The target is a RimJ/RimL family protein N-acetyltransferase from Paracoccus.

Target sequence: MTALTDAPILKTDRLILRPPHLSDFDAFAAFYASPRAETLGGPFDRKEAWTEFAAAAGQWLLRGYGFWEITDRNSGANIGRAGIYHPDFWPEPELGWMIYGNSHEGRGIAQEAAIAARDGAARHCGITAPMSSIEAGNARSIALAERMGAHPDGEWETPYGPMLRFRHAKVAA

Starting binder sequence: MNEILASPYFRRVLRNLRRMLENGMSENPDKERFLRISLFSLRRRFGPENFSPELVEAIKEILKEIYDEVKR

Modelled complex:
């Protein structure tokens, strides 16, 4: 509890990005069971989703940075996650984002959240030029990375297969 | 080695991958992408250290058959 409550809260025009809470799990699990999780290797059952949910929260404790839950500023509704993915077998921190529902697409929500997470990770966590690893057929995420000012940085072999690497522009810590 | 191919869990994951393809992948649903995403999923679930080159090729052939059946 205490370590996660020390994570910074980020605010945008439409969103609050906050540390994960246990009450977020139902929305997270529904996303992980849906076709939207295809680029993550899904769909996943609820037991598999719990492992990912708990690991993401554990990263905050162990490293001091992680994924923020994206919530609607007015309603508090769960929209997705954005933040830094950095397990032991990843060579450097990665900026990532995931939007739980189709209803949030096409409104610039993913971009607003990803920018806030990028800037927040730099300002509060010292992660100033992270990568993003994006599956080559994930045109939506490639376009978003480019709109944020990231540039292609080759391809790399993840433990799970090759992925495109994008380098985010340096943000002052 | 062949324990992965024989496992009920492997068959369940293949059924889920077939269903994903049948319901429409969210982006660029060509054969090469289906193979890439499916291998990513399998490596993540079974451990990448358990996938010899020979096993990967056998799985690729299975996945190609699934793709051709669904997209026929």
């Amino acid at each position: 509890m205490t370590a996660l409550t020390d994570a910074p809260i980020l605010k945008t025009d439409r969103l609050i990005l906050r540390p994960p809470h246990l009450s977020d799990f139902d929305a997270f699990a529904a996303f992980y069971a849906s076709p939207r999780a295809e680029t993550l290797g899904g769909p996943f059952d609820r037991k598999e989703a719990w492992t990912e949910f708990a690991a993401a929260a554990g990263q905050w404790l162990l490293r001091g940075y992680g994924f923020w839950e994206i919530t609607d500023r007015n309603s508090g509704a769960n929209i997705g996650r954005a933040g830094i993915y950095h397990p032991d077998f990843w060579p450097e921190p990665e900026l990532g984002w995931m939007i739980y529902g189709n209803s949030h697409e096409g409104r610039g929500i993913a971009q607003e959240a990803a920018i806030a997470a990028r800037d927040g990770a730099a300002r509060h966590c010292g992660i100033t030029a992270p990568m993003s690893s994006i599956e080559a057929g994930n045109a939506r995420s490639i376009a978003l990375a480019e709109r944020m000012g990231a540039h292609p940085d080759g391809e790399w072999e993840t433990p799970y297969g090759p992925m495109l690497r994008f380098r985010h522009a340096k943000v002052a810590a | 080695m062949n324990e992965i191919l024989a496992s009920p869990y492997f068959r369940r994951v293949l059924r889920n991958l077939r269903r994903m393809l049948e319901n429409g992948m969210s982006e660029n649903p060509d054969k090469e992408r289906f193979l890439r995403i499916s291998l990513f999923s399998l490596r993540r679930r079974f451990g990448p250290e358990n996938f010899s080159p020979e096993l990967v090729e056998a799985i690729k052939e299975i996945l190609k058959e699934i793709y051709d059946e669904v997209k026929r």

All structures and effects described here come from computation, not from experimental measurement.

The first candidate combines Asn28Thr, Arg44His and Arg45His. Binder Asn28 grazes target Gly137. On helix 2, Arg44 and Arg45 form salt bridges with target Glu52 and Glu48, respectively, and both hydrogen-bond to the target backbone. Predicted affinity decreases, so the starting design remains the parent. No reliable pose emerges, perhaps because histidine is too short and too weakly charged to replace these arginines.

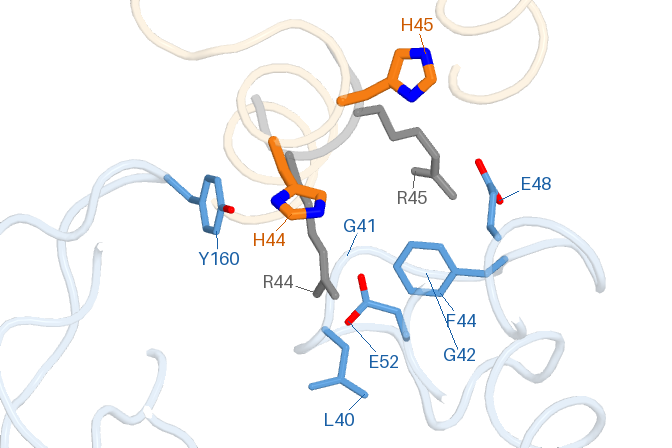
Arg44His and Arg45His are overlaid on the parent's pose near target Leu40, Glu48 and Glu52, with old side chains gray, new ones orange and target residues blue. Throughout, dashed lines are the polar contacts of just the one model drawn; a bond that most other predictions lack is treated as absent in the text.

Arg44Lys alone changes the arginine that pairs with target Glu52, bonds to the backbone of target Leu40 and rests on target Tyr160. The result is a predicted gain, and this becomes the parent. Lysine keeps those interactions and also meets target Phe44, suggesting that a slimmer cation fits well here.

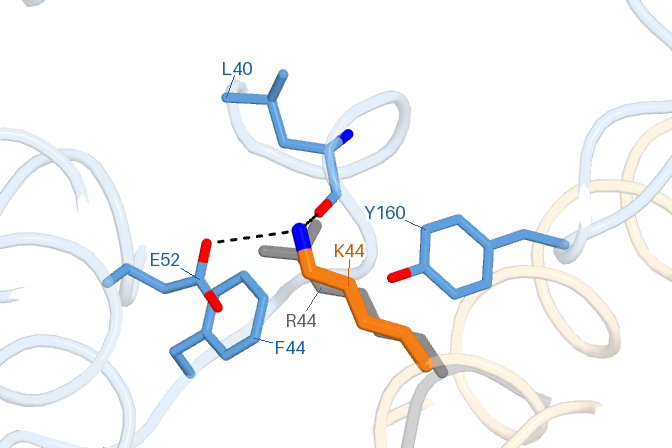
Arg44Lys is shown with target Leu40, Phe44, Glu52 and Tyr160.

Next come Arg11Lys, Met20Leu and Arg43Met. Binder Arg11 has no persistent partner, Met20 lies against target Glu38 and Pro43, and Arg43 contacts target Tyr160 and bonds to its backbone. The predicted loss is large, and the parent stays. The binder cannot be placed with confidence. Branched leucine may fit less well than flexible methionine, but no substitution is isolated.

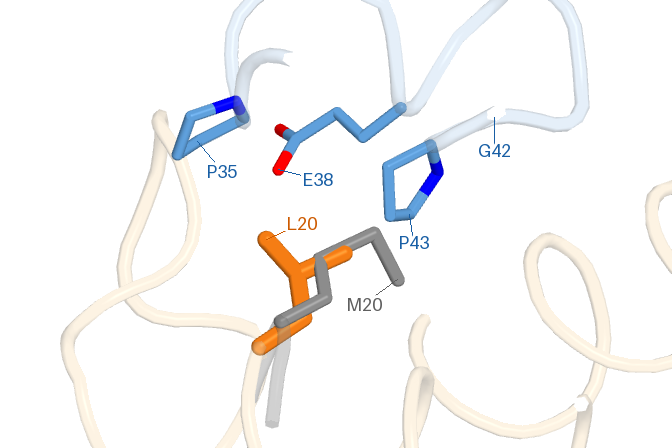
Met20Leu is shown with target Pro35, Glu38, Gly42 and Pro43.

Gly24Tyr and Lys44Phe alter a loop glycine that brushes target Pro35 and the lysine paired with target Glu52. This candidate is expected to be a much weaker binder and is dropped. It has no dependable pose. Phenylalanine cannot form the salt bridge, and tyrosine may also restrict the loop.

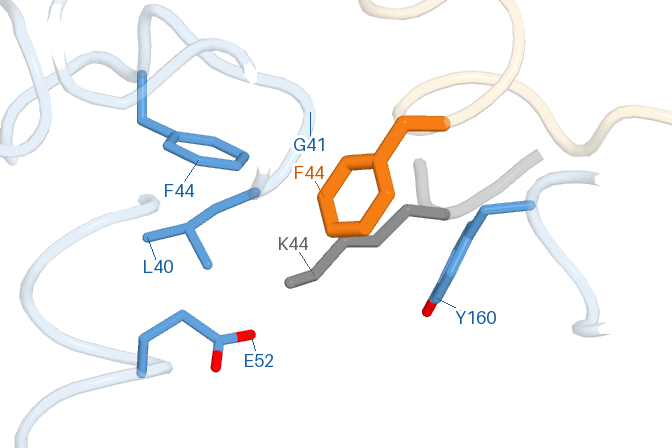
Lys44Phe appears beside target Leu40, Phe44, Glu52 and Tyr160.

Arg33His, Phe40Trp and Pro48Asp are made together. Binder Arg33 bridges target Glu38 and Glu135, Phe40 sits on target Leu40, Gly41 and Tyr160, and Pro48 meets target Pro159 and Tyr160. Predicted affinity decreases sharply, leaving the parent unchanged. With the binding mode unresolved, lost salt bridges and a charge replacing proline's nonpolar contact are only plausible causes.

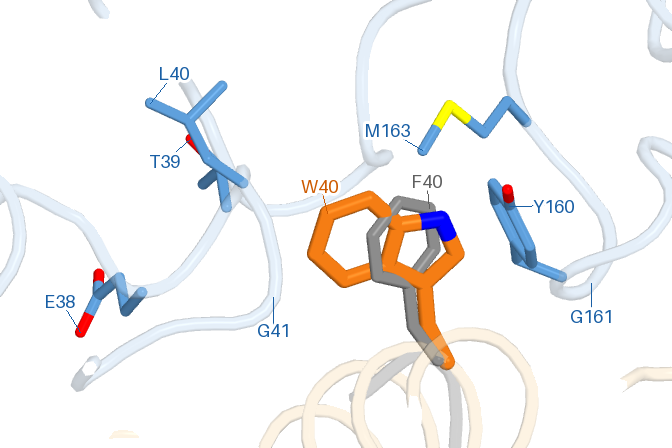
Phe40Trp is overlaid on the parent's pose near target Leu40, Gly41, Tyr160 and Met163.

Ile37Leu and Ser41Ala both lie on helix 2, where Ile37 touches target Glu38 and Glu135, and Ser41 hydrogen-bonds to the backbone of target Gly41. The pair is predicted to be advantageous and is carried forward. Leu37 adds target Thr39, Ala41 stays against target Gly41, and binder Met25 now reaches target Glu38. Better packing may outweigh the loss of hydrogen bonds from both the serine and binder Lys44.

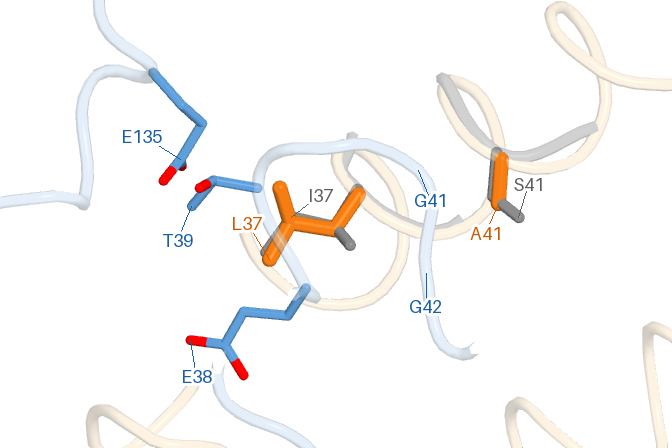
Ile37Leu and Ser41Ala are shown with target Glu38, Thr39, Gly41 and Glu135.

The next candidate carries Leu37Tyr, Phe40His and Pro48Glu. In the parent, Leu37 contacts target Glu38, Thr39 and Glu135, while Phe40 and Pro48 both lean on target Tyr160. The set is expected to reduce affinity greatly and is discarded. No convincing complex forms in the model, possibly because these packing positions all become more polar.

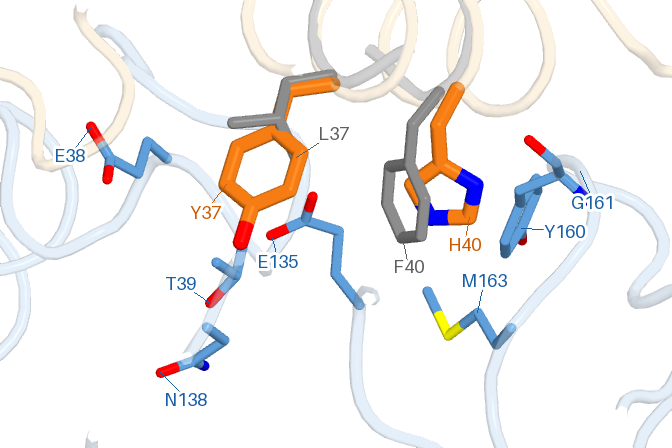
Leu37Tyr and Phe40His are overlaid on the parent's pose near target Thr39, Glu135, Tyr160 and Met163.

Glu27His, Leu37Val and Arg45Leu follow. Binder Glu27 hydrogen-bonds to target Glu38 and Ala139, Leu37 lies between target Glu38 and Glu135, and Arg45 engages target Glu48 and the backbone of target Gly41 and Pro43. A large predicted loss leaves the parent in place. The pose is uncertain, but leucine can supply neither the charge nor the hydrogen bonds of Arg45, which probably contributes.

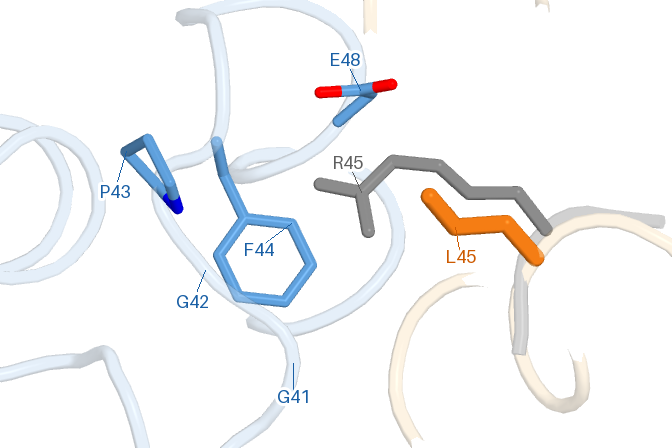
Arg45Leu is overlaid on the parent's pose near target Gly41, Pro43, Phe44 and Glu48.

Tyr9Lys, Leu17Arg and Arg43Met span two helices. Binder Tyr9 hydrogen-bonds to target Glu48, Leu17 only skims target Gly42 and Pro43, and Arg43 bonds to the backbone of target Tyr160. Predicted affinity increases greatly, making this the parent. Arg17 packs against target Glu38 and forms a salt bridge with it, Met43 still rests on target Tyr160, and Lys9 has no stable partner. Target Glu38 loses its bridge to binder Arg33 and its bond to the backbone of binder Ser26. Binder Met25 shifts to target Pro35, and Phe40 adds target Thr39. The new charge pair from helix 1 is a likely contributor, though its share cannot be separated.

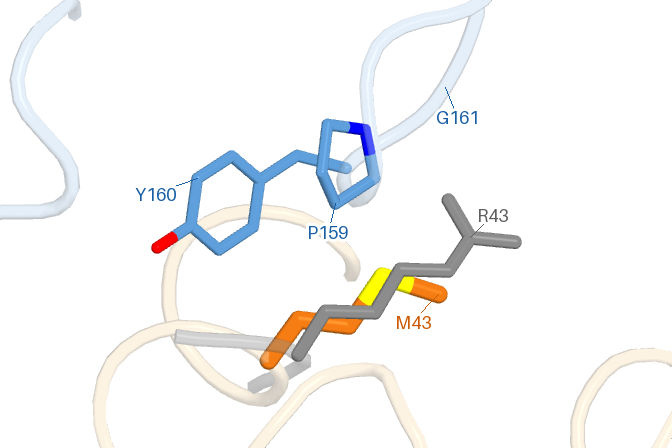
Arg43Met is shown with target Pro159, Tyr160 and Gly161.

Met25Tyr, Ala41Lys and Lys44Gly replace residues that contact target Pro35, Gly41 and Glu52, respectively. The combination is predicted to be severely damaging and is not kept. The binder finds no well-defined placement. Glycine removes a salt bridge and may loosen helix 2, while lysine at position 41 may crowd the target backbone.

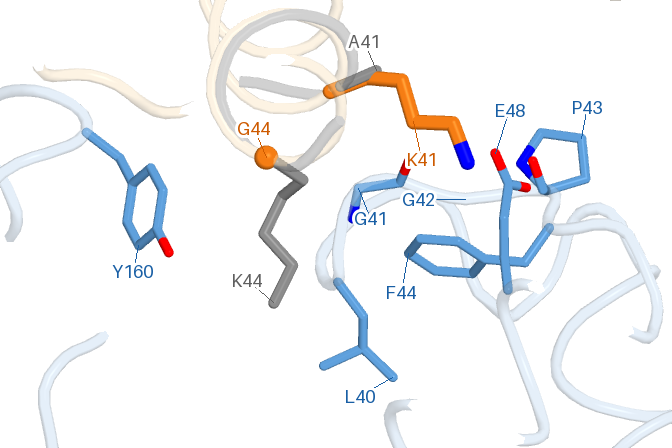
Lys44Gly and Ala41Lys are overlaid on the parent's pose near target Leu40, Gly41, Phe44 and Tyr160.

Glu27Asp and Phe40Ile change the loop residue paired with target Arg140 and the ring lying among target Thr39, Leu40, Gly41, Tyr160 and Met163. The candidate is expected to be a weaker binder, so the parent stands. Asp27 loses the salt bridge and Ile40 makes only glancing contact, suggesting that both lack reach. Binder Lys44 also trades its bridge to target Glu52 for a backbone hydrogen bond, while Arg33 regains target Glu38.

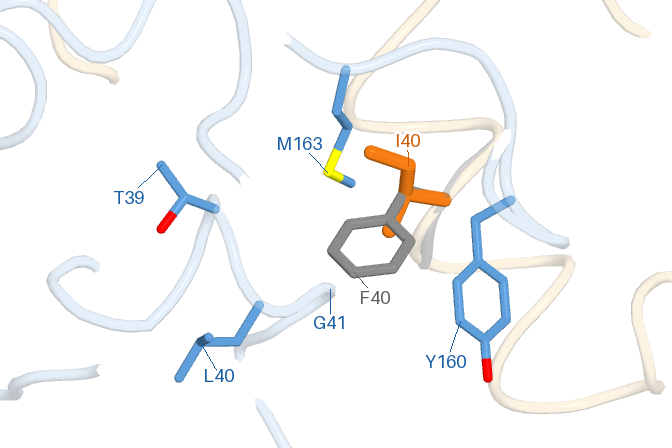
Phe40Ile appears among target Thr39, Leu40, Gly41, Tyr160 and Met163.

Arg12Glu, Asn16Ala and Met25Glu affect two helix 1 residues without lasting target contacts and the methionine on target Pro35. They are expected to enhance affinity and enter the parent. Ala16 settles on target Pro43, Glu25 keeps the Pro35 contact, and Glu12 stays unengaged. Binder Lys9 now bridges target Asp45 and Glu48, and Arg33 pairs with target Glu38, on which Arg17 keeps its bridge but loses packing. Small, helix-favoring alanine may help seat helix 1.

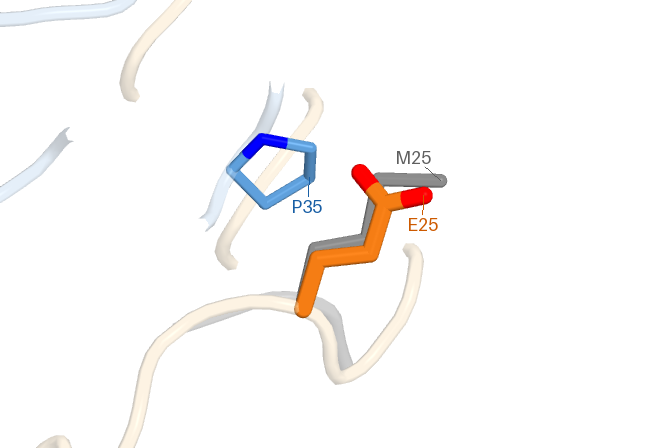
Met25Glu is shown beside target Pro35.

Glu25Asp and Asn28Ser shorten loop residues that rest on target Pro35 and graze target Gly137, respectively. There is a predicted loss, and neither is retained. Asp25 still touches target Pro35 and Ser28 has no steady partner, changes too small to explain the result.

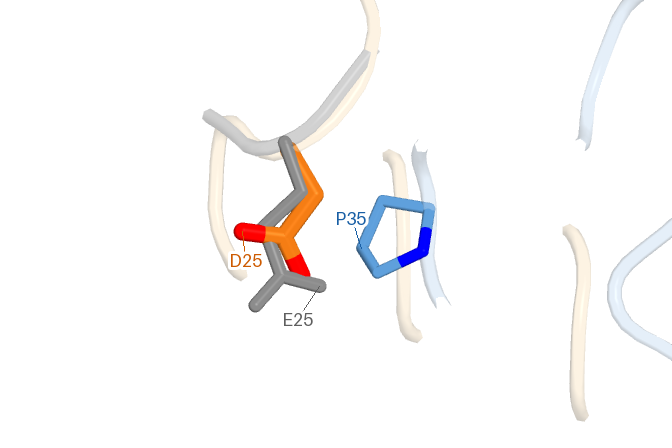
Glu25Asp is shown beside target Pro35.

Arg17Trp and Arg33Val replace the two arginines paired with target Glu38, of which Arg33 also bridges target Glu135. Predicted affinity decreases steeply, and the parent is kept. No trustworthy pose results, probably because this acidic patch loses complementary charges.

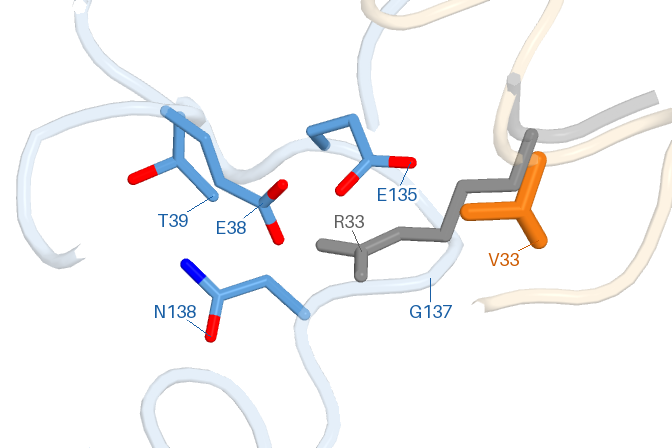
Arg33Val is overlaid on the parent's pose near target Glu38, Glu135 and Gly137.

Phe40Trp and Met43Arg change two helix 2 residues lying against target Tyr160. The pair is predicted to be tolerated, with affinity about unchanged, and the parent stays. Trp40 touches the same residues as phenylalanine, and Arg43 restores the bond to the backbone of target Tyr160. Both positions seem to allow some latitude, although opposing effects could cancel.

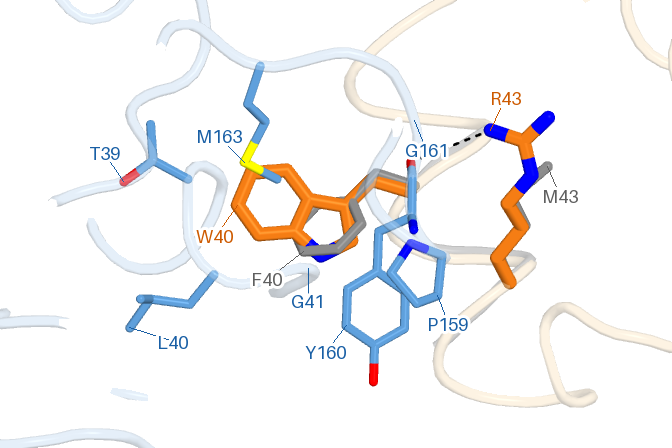
Phe40Trp and Met43Arg are shown with target Thr39, Leu40, Gly41, Tyr160 and Met163.

The best design carries Tyr9Lys, Arg12Glu, Asn16Ala, Leu17Arg, Met25Glu, Ile37Leu, Ser41Ala, Arg43Met and Arg44Lys. Its interface is confidently modelled, and it is expected to be a much stronger binder than the starting design.

Best binder sequence: MNEILASPKFREVLRARRRMLENGESENPDKERFLRLSLFALMKRFGPENFSPELVEAIKEILKEIYDEVKR

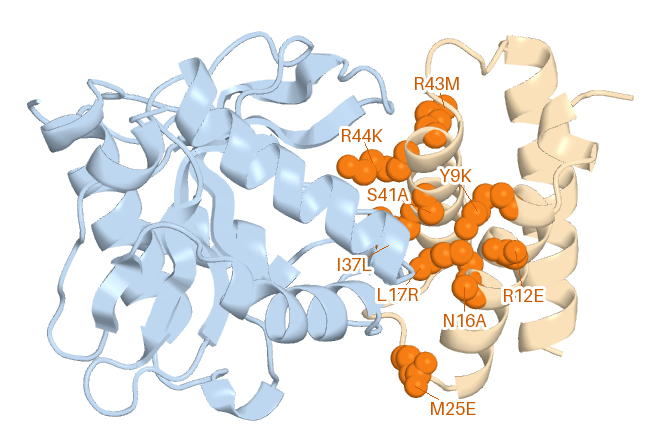
The whole complex shows the target in pale blue and the binder in pale orange, with side chains that differ from the start as orange spheres.

The predictions favor long, positively charged side chains facing this target's acidic residues: binder Arg17 and Arg33 at target Glu38, Arg33 and Arg36 at target Glu135, Lys9 and Arg45 at target Glu48, and Lys44 at target Glu52. Binder Glu27 supplies the opposite charge for target Arg140. Only the preference for lysine over arginine at position 44 rests on an isolated substitution; the rest is inferred from grouped changes and modelled contacts.

Between the charges, the predictions favor a large aromatic ring at binder position 40, leucine at 37, methionine at 20, and small residues at 16 and 41, against target Pro43 and Gly41. Binder Pro48 and either methionine or arginine at 43 cover target Tyr160. Changes to avoid, because they accompany predicted losses, are removing the positive charge at binder positions 17, 33, 44 or 45, shrinking the side chain at 40, shortening the loop glutamates at 25 and 27, and placing an acid at 48.